Reworking a nanobody against the penicillinase repressor

The target is the bacterial penicillinase repressor, and the site considered here poses a mixed chemical problem. Its helices present a broad oily surface, but acids and bases border that surface, and flexible loops lie at its edges. A binder has to cover the grease without leaving the charged groups poorly matched. The binder is a nanobody, a single antibody domain that reaches its target mostly through three loops, CDR1 to CDR3. Structures and outcomes alike are computed; no binding has been measured.

Target, penicillinase repressor: MPQLKESELEVLRILWEQGPQKPAEIQEQFAWIIENGTLRSVLRGLVESGHATREKQGKAYFYRASASKRNMLSKMFRRMADVFTGGSPAELITQLVQAEKLSPDEIEQLRQIAQDEPKRPKKKQRK
Starting nanobody: QVQLQESGGGLVQAGGSLRLSCAAAGRPENIVLVGWFRQAPGKEREFVGTMIRSGDSTYYADSVKGRFIISRDNAKNTVYLQMNSLKPEDTAVYYCAALALFKKYGILEIYWGQGTQVTVSS

A model of the two together, with the target as the first chain:
Amino acid sequence: MPQLKESELEVLRILWEQGPQKPAEIQEQFAWIIENGTLRSVLRGLVESGHATREKQGKAYFYRASASKRNMLSKMFRRMADVFTGGSPAELITQLVQAEKLSPDEIEQLRQIAQDEPKRPKKKQRK
Amino acid sequence: QVQLQESGGGLVQAGGSLRLSCAAAGRPENIVLVGWFRQAPGKEREFVGTMIRSGDSTYYADSVKGRFIISRDNAKNTVYLQMNSLKPEDTAVYYCAALALFKKYGILEIYWGQGTQVTVSS
């Protein structure tokens, strides 16, 4: 999975919090100043990578995140577990807790995701 | 946001030792763990071992356990892979990878280095 840049994450944060937005609304909510052309390039990249979709309503395009924050975190977590621990979500949670980078709410959310998600077959494939 | 650069690869005779380095730049404060991986020609990339940035916990693949040791120098933002008792089957391109957590967004990302060649002659 390609790495998401900070501008891409900022767009997704806005879309997760506010729902579908026009580019001008997204630009207004950025935590820093972003040029309109740069924002539109970021949005194009998010659509091309499948992280966002757009829909025309009247004369404007509205952008939305393709997945909820929870679903995106679940996919990222499972992929990371496949890479770093050979497909053991519980072991990755243990490592993240030991790194002390997560809040208690985030830890509980990941534990619930690891218990609720169908296991993928353990494979030699890692990316 | 995070850039990784491996170094220290080369040619070594079987039974020898080699130490790889993985230097982190950009936003290394977001790194929660570093892993080492390797890929021999025509094979899939395989897990070698990981180190948690805090607490120094490590995990190793069975094929390298007892021979490879991961360590770190936090002042240099560098993680090392000490490879001892090298065998010809250890020949591969070695990659480091960092798992970073962007807490503001609750997002996990993997960053990969470009790789360094290790060749173990019989």

Residues are numbered sequentially along each chain as shown. In the starting model, CDR3 did most of the work. The binder's L108 and I110 lay against the target's oily helices, Y105 sat among E6, L9, E10 and R13, and K104 formed a salt bridge with E10. CDR1 and CDR2 covered the target around F84, Q95 and A99. Each mutant below was built on the running best and compared with it.

The first mutant carried K103F/L108P, both in CDR3. In the presence of K103F/L108P, predicted binding to the target appeared diminished, and the start remained the running best. L108 had packed against the target's F77, M80 and L96, while K103 had only grazed K101, L102, S103 and E106. Neither new side chain could be placed reliably. Proline is smaller than leucine and probably filled the oily site less well, but the pair cannot be separated.

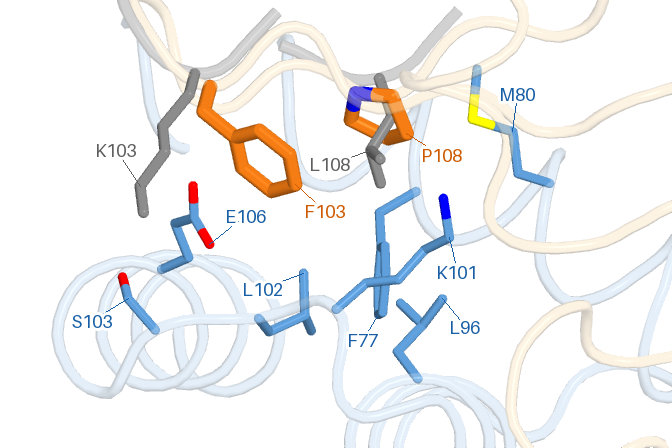
K103F/L108P, with the old side chains in gray, the new ones in orange and the target's F77, M80, L96, K101, L102, S103 and E106 in blue. Throughout, dashed lines are the polar contacts of just the one model drawn; a bond that most other predictions lack is treated as absent in the text.

Next came Y111Q, at the end of CDR3. When Y111Q was modeled, the complex with the target was predicted to be destabilized, so Y111 was kept. The tyrosine had packed on the target's Q3; the glutamine had no dependable position in the model. Loss of the aromatic ring's broad surface is a likely reason.

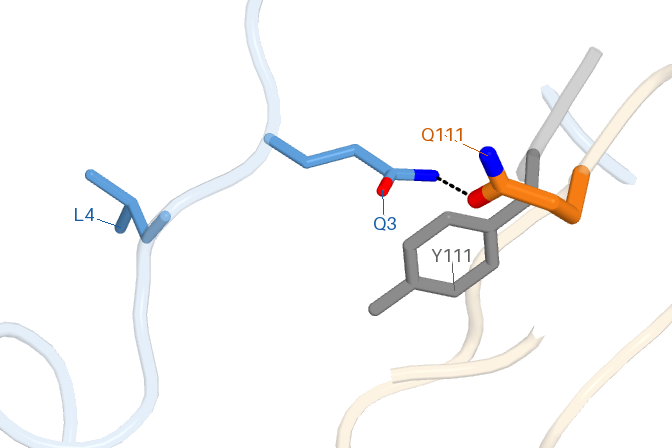
Y111Q beside the target's Q3 and L4.

The third mutant returned to position 108 with L108K. The binder with L108K was a weaker predicted hit than the running best, and the mutation was dropped. The leucine had been packed against F77, M80 and L96 of the target, and the lysine's own contacts could not be resolved. A charged side chain is probably a poor match for so oily a surface.

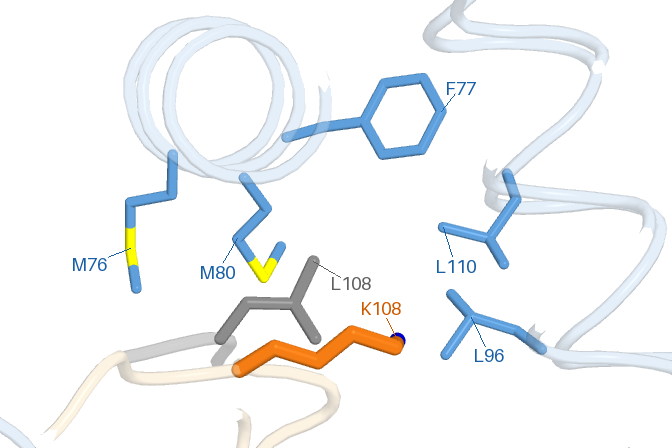
L108K near the target's M76, F77, M80, L96 and L110.

Y105D followed, in the middle of CDR3. Predicted binding to the target after Y105D was reduced, tentatively, and the tyrosine stayed. Y105 had packed on the target's E6, L9, E10 and R13, with a hydrogen bond to E10 and another from its backbone to K69. No trustworthy placement emerged for the aspartate. It lacks the ring and brings a negative charge close to two acids, which probably counted against it.

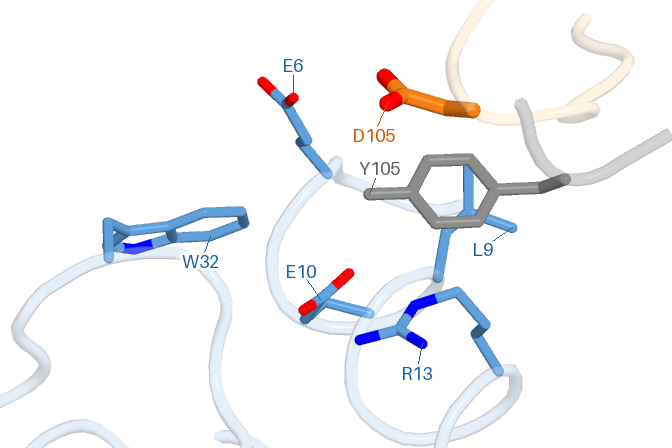
Y105D, laid onto the earlier design's pose, with the target's E6, L9, E10, R13 and W32.

The same tyrosine changed again in A98L/Y105Q. With A98L/Y105Q introduced, the predicted affinity of the binder for the target fell, and neither mutation was carried forward. A98 had only brushed the target's F84, whereas Y105 had the larger set of contacts just described. The model settled on no clear arrangement for either replacement. Glutamine is uncharged but has no ring, so lost aromatic packing may have contributed; A98L could also have played a part.

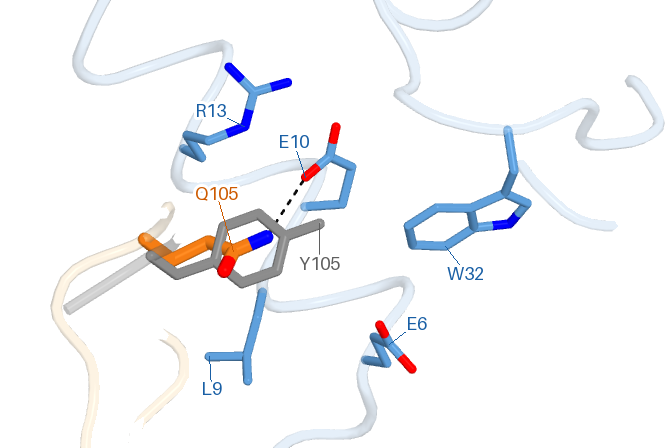
Y105Q with the target's E6, L9, E10, R13 and W32.

L108F put an aromatic side chain at position 108. As a variant of the running best, L108F was predicted to be a far stronger binder of the target, and it became the new running best. Where the leucine had packed on F77, M80 and L96, the phenylalanine packed on L73, M80, L96, L102 and L110. Its larger oily ring probably suited this surface better. Elsewhere, the binder's Y59 gained a hydrogen bond to Q98, while V32 lost its packing on L96 and A99.

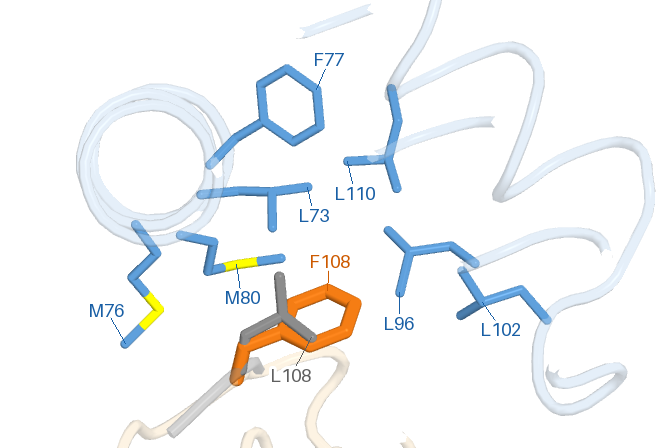
L108F among the target's L73, M76, F77, M80, L96, L102 and L110.

S57Y/I107V paired a CDR2 mutation with one in CDR3. In the presence of S57Y/I107V, predicted binding to the target appeared enhanced, and both mutations were carried forward. S57 had barely met Q98; Y57 packed on the target's E91, T94, Q95 and Q98 and hydrogen-bonded to E91. V107 kept I107's packing on L9 but lost that on W16, M72 and M76. The tyrosine's added surface may explain the gain, though the pair was never split.

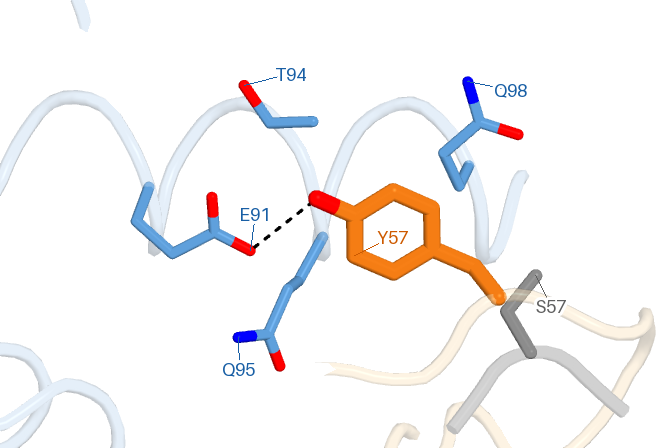
S57Y with the target's E91, T94, Q95 and Q98.

E109G then removed a CDR3 side chain altogether. When E109G was modeled, the complex with the target was predicted to be essentially unaffected, and the running best kept E109. The glutamate had packed on the target's Q3, and glycine left only a marginal contact there. The acid's side chain was probably contributing little overall.

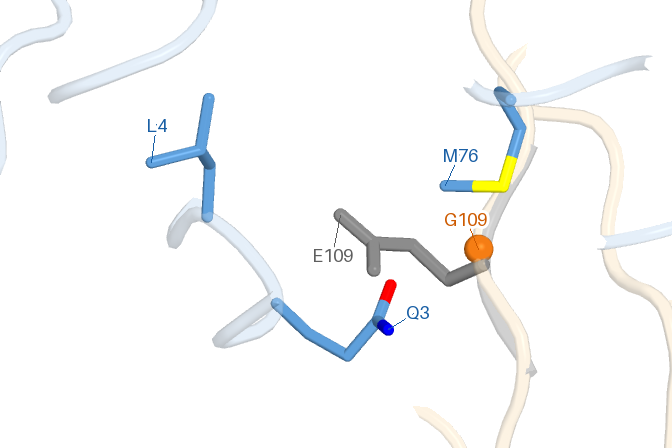
E109G near the target's Q3, L4 and M76.

L99Y/E109Y placed two tyrosines in CDR3. The binder with L99Y/E109Y was a far weaker predicted hit than the running best, and both were discarded. Y99 kept L99's packing on M80 and F84, while Y109 packed on Q3, L9 and M76 and hydrogen-bonded to the backbone of L4. These local contacts do not explain the large loss. The whole binder shifted on the target, however, and T50 lost its hydrogen bond to Q95, so the bulkier pair may have disturbed the wider fit.

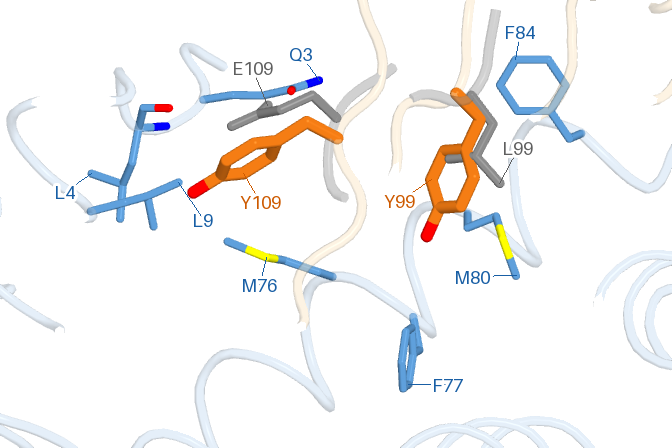
L99Y/E109Y with the target's Q3, L4, L9, M76, F77, M80 and F84.

L33F enlarged an oily side chain in CDR1. Predicted binding to the target after L33F was greatly reduced, and L33 was retained. The leucine had packed on the target's F84 and Q95; the phenylalanine kept both and added L92 and L96. More contact at this position therefore did not mean a better prediction. Elsewhere F47 lost its packing on F84 and Y57 its packing on T94, but these changes do not clearly account for so large a drop.

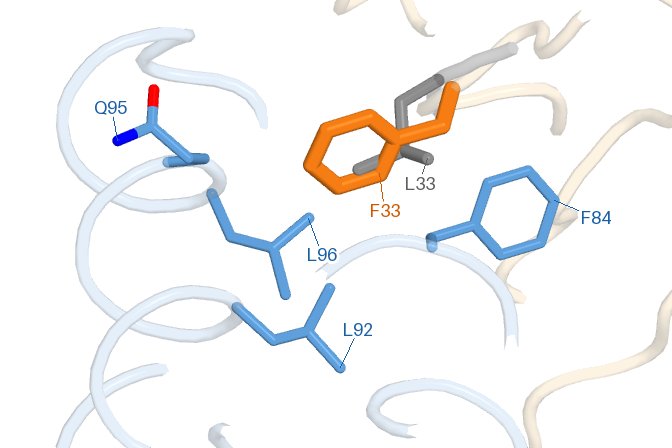
L33F beside the target's F84, L92, Q95 and L96.

Y105V/I110R altered two CDR3 positions. With Y105V/I110R introduced, the predicted affinity of the binder for the target fell sharply, and the running best was unchanged. Y105 had packed on E6, L9, E10 and R13, now with a hydrogen bond to E6. I110 had packed on M76, M80, V83 and F84, and its backbone had bonded to Q3. Neither replacement could be positioned with confidence. Putting arginine's charge against that oily patch was probably unfavorable, but Y105V may share the blame.

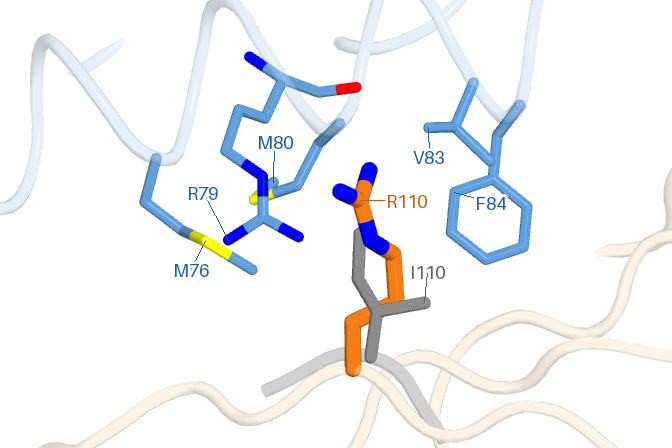
I110R, laid onto the earlier design's pose, with the target's M76, R79, M80, V83 and F84.

A97L/A98M enlarged two neighboring alanines in CDR3. As a variant of the running best, A97L/A98M was predicted to be a weaker binder of the target, and both alanines stayed. L97 extended A97's packing on F84 to include V83, while M98 touched F84 as lightly as A98 had. Elsewhere the binder's F37 lost its packing on F84, and L101 lost its packing on L102. The added bulk may have upset neighboring contacts, but the result does not show which mutation was responsible.

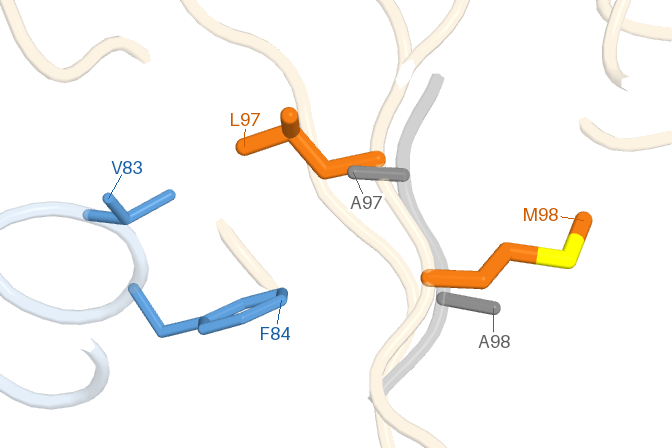
A97L/A98M near the target's V83 and F84.

A98S/Y105K tested a small polar residue and a positive charge. In the presence of A98S/Y105K, predicted binding to the target appeared diminished, and neither was kept. S98 still only skimmed F84. K105 held no steady contact where Y105 had packed on E6, L9, E10 and R13 and hydrogen-bonded to E6. A positive charge near two acids might look attractive, but it probably did not replace the lost ring; any effect of A98S remains unresolved.

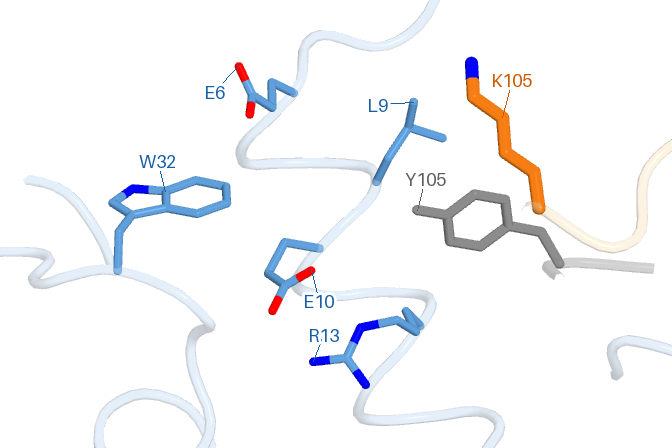
Y105K with the target's E6, L9, E10, R13 and W32.

V32Y/F108I joined a CDR1 mutation to one in CDR3. When V32Y/F108I was modeled, the complex with the target was predicted to be strongly destabilized, and V32 and F108 remained. V32 had packed on K101, and F108 on L73, M76, M80 and L102. The new side chains had no reliable location. Isoleucine is oily but has no ring, so poorer filling at 108 is one plausible cause, with V32Y another possible contributor.

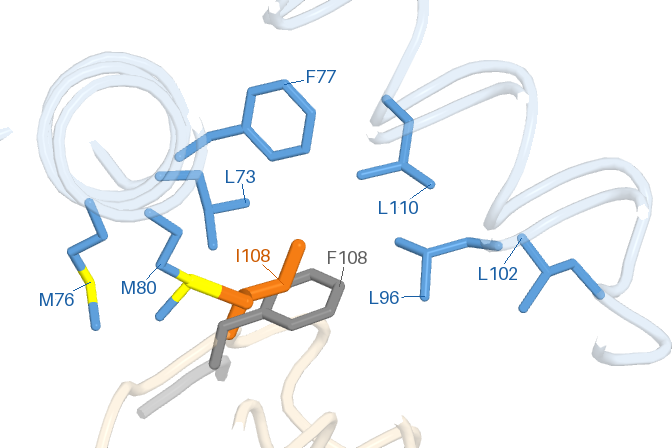
F108I among the target's L73, M76, F77, M80, L96, L102 and L110.

Y105T tested a small polar side chain by itself. The binder with Y105T was a far weaker predicted hit than the running best, and the mutation was rejected. T105 kept packing on L9 and a backbone hydrogen bond to K69, but lost the tyrosine's contacts with E6, E10 and R13. Threonine was probably too small to cover the same area.

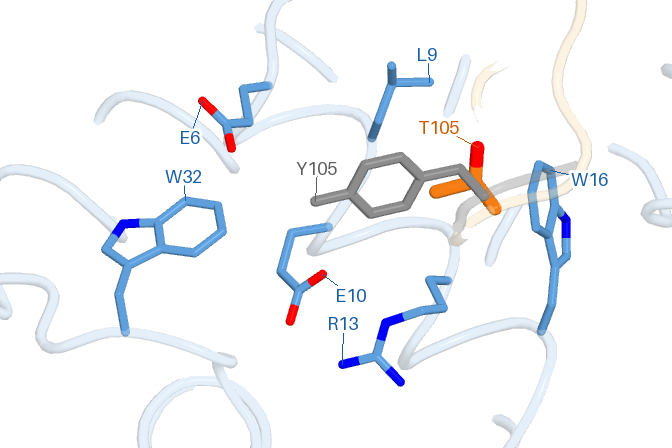
Y105T with the target's E6, L9, E10, R13, W16 and W32.

E29D/F108V changed CDR1 and CDR3 together. Predicted binding to the target after E29D/F108V was greatly reduced, so neither mutation went forward. E29 had made only slight contact with K101, while F108 had packed on L73, M76, M80 and L102. The model left both replacements unsettled. Valine's smaller, ringless side chain probably covered the oily site less well, though E29D was not tested separately.

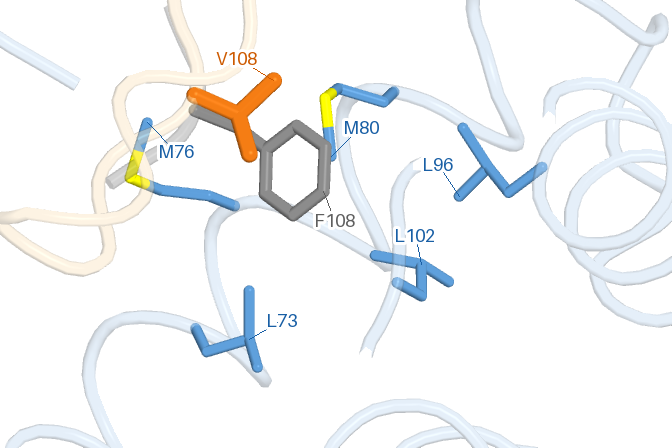
F108V beside the target's L73, M76, M80, L96 and L102.

V32P changed the CDR1 valine alone. With V32P introduced, the predicted affinity of the binder for the target fell sharply, and V32 was retained. P32 kept the packing on K101 and added L96, so its own contacts do not explain the loss. Elsewhere L101 and F108 both lost their packing on L102, and I110 lost M76. That weaker oily contact in CDR3 may have contributed.

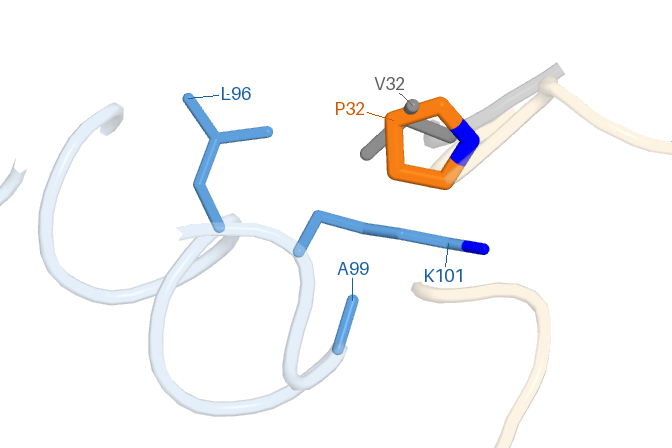
V32P near the target's L96, A99 and K101.

E109Q replaced the CDR3 acid with its uncharged counterpart. As a variant of the running best, E109Q was predicted to be a stronger binder of the target, and it became the running best. E109 had packed on Q3; Q109 packed on both Q3 and L4 and hydrogen-bonded to the backbone of L4. The neutral, polar side chain probably suited this loop better. Some contacts elsewhere were exchanged, including F108's loss of packing on M76.

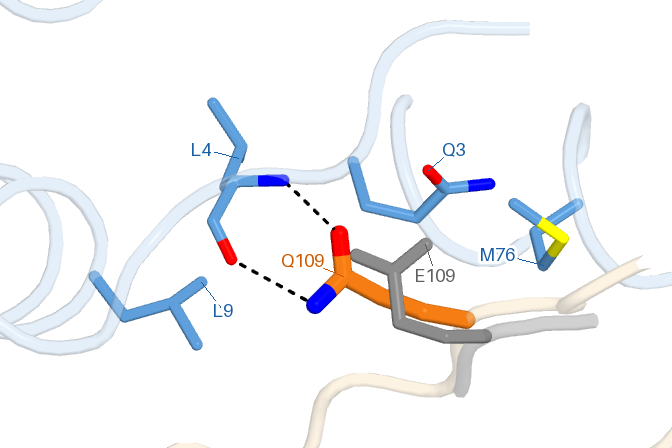
E109Q with the target's Q3, L4, L9 and M76.

The overall best was this last mutant, which combined L108F, S57Y/I107V and E109Q and was predicted to bind far better than the start.

Final nanobody: QVQLQESGGGLVQAGGSLRLSCAAAGRPENIVLVGWFRQAPGKEREFVGTMIRSGDYTYYADSVKGRFIISRDNAKNTVYLQMNSLKPEDTAVYYCAALALFKKYGVFQIYWGQGTQVTVSS

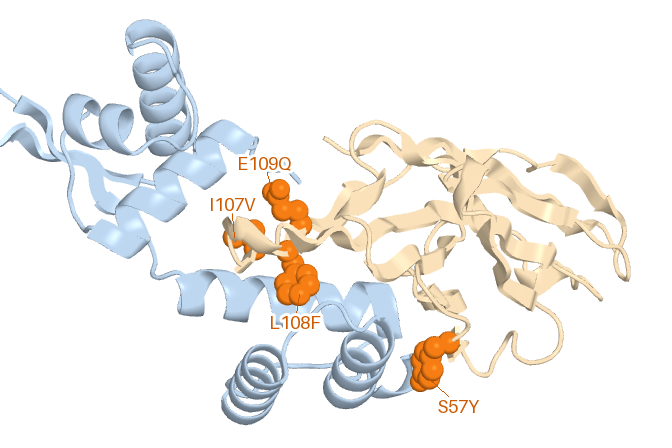
The whole final complex, with the target in pale blue, the binder in pale orange and the side chains that differ from the start as orange spheres.

For this target, the predictions favor an aromatic, oily side chain at binder position 108, facing L73, M80, L96 and L102. Phenylalanine outdid leucine there, and lysine did worse than leucine; proline, isoleucine and valine also fared poorly, but each had a partner mutation. At 105 they favor tyrosine, set among E6, L9, E10 and R13. Aspartate and threonine failed alone, and glutamine, valine and lysine failed in pairs.

At 109, near Q3 and L4, a neutral polar glutamine was favored. Glycine made little difference, and tyrosine did badly alongside L99Y. Tyrosine at 57, reaching E91 and its neighbors, looks useful, but its benefit was never separated from that of valine at 107. The predictions also favor keeping Y111 against Q3, and V32 and L33 in CDR1. An oily residue at 110 seems preferable to arginine, with the caution that Y105V was present too.

What to avoid, on this evidence, is charge on the oily surface and the loss of the ring at 105. Extra bulk is no safe bet either: L33F made more local contacts yet was predicted to be far worse, and enlarging the alanines at 97 and 98 never helped in the combinations tried. A side chain has to suit its own spot while leaving the rest of the interface in place.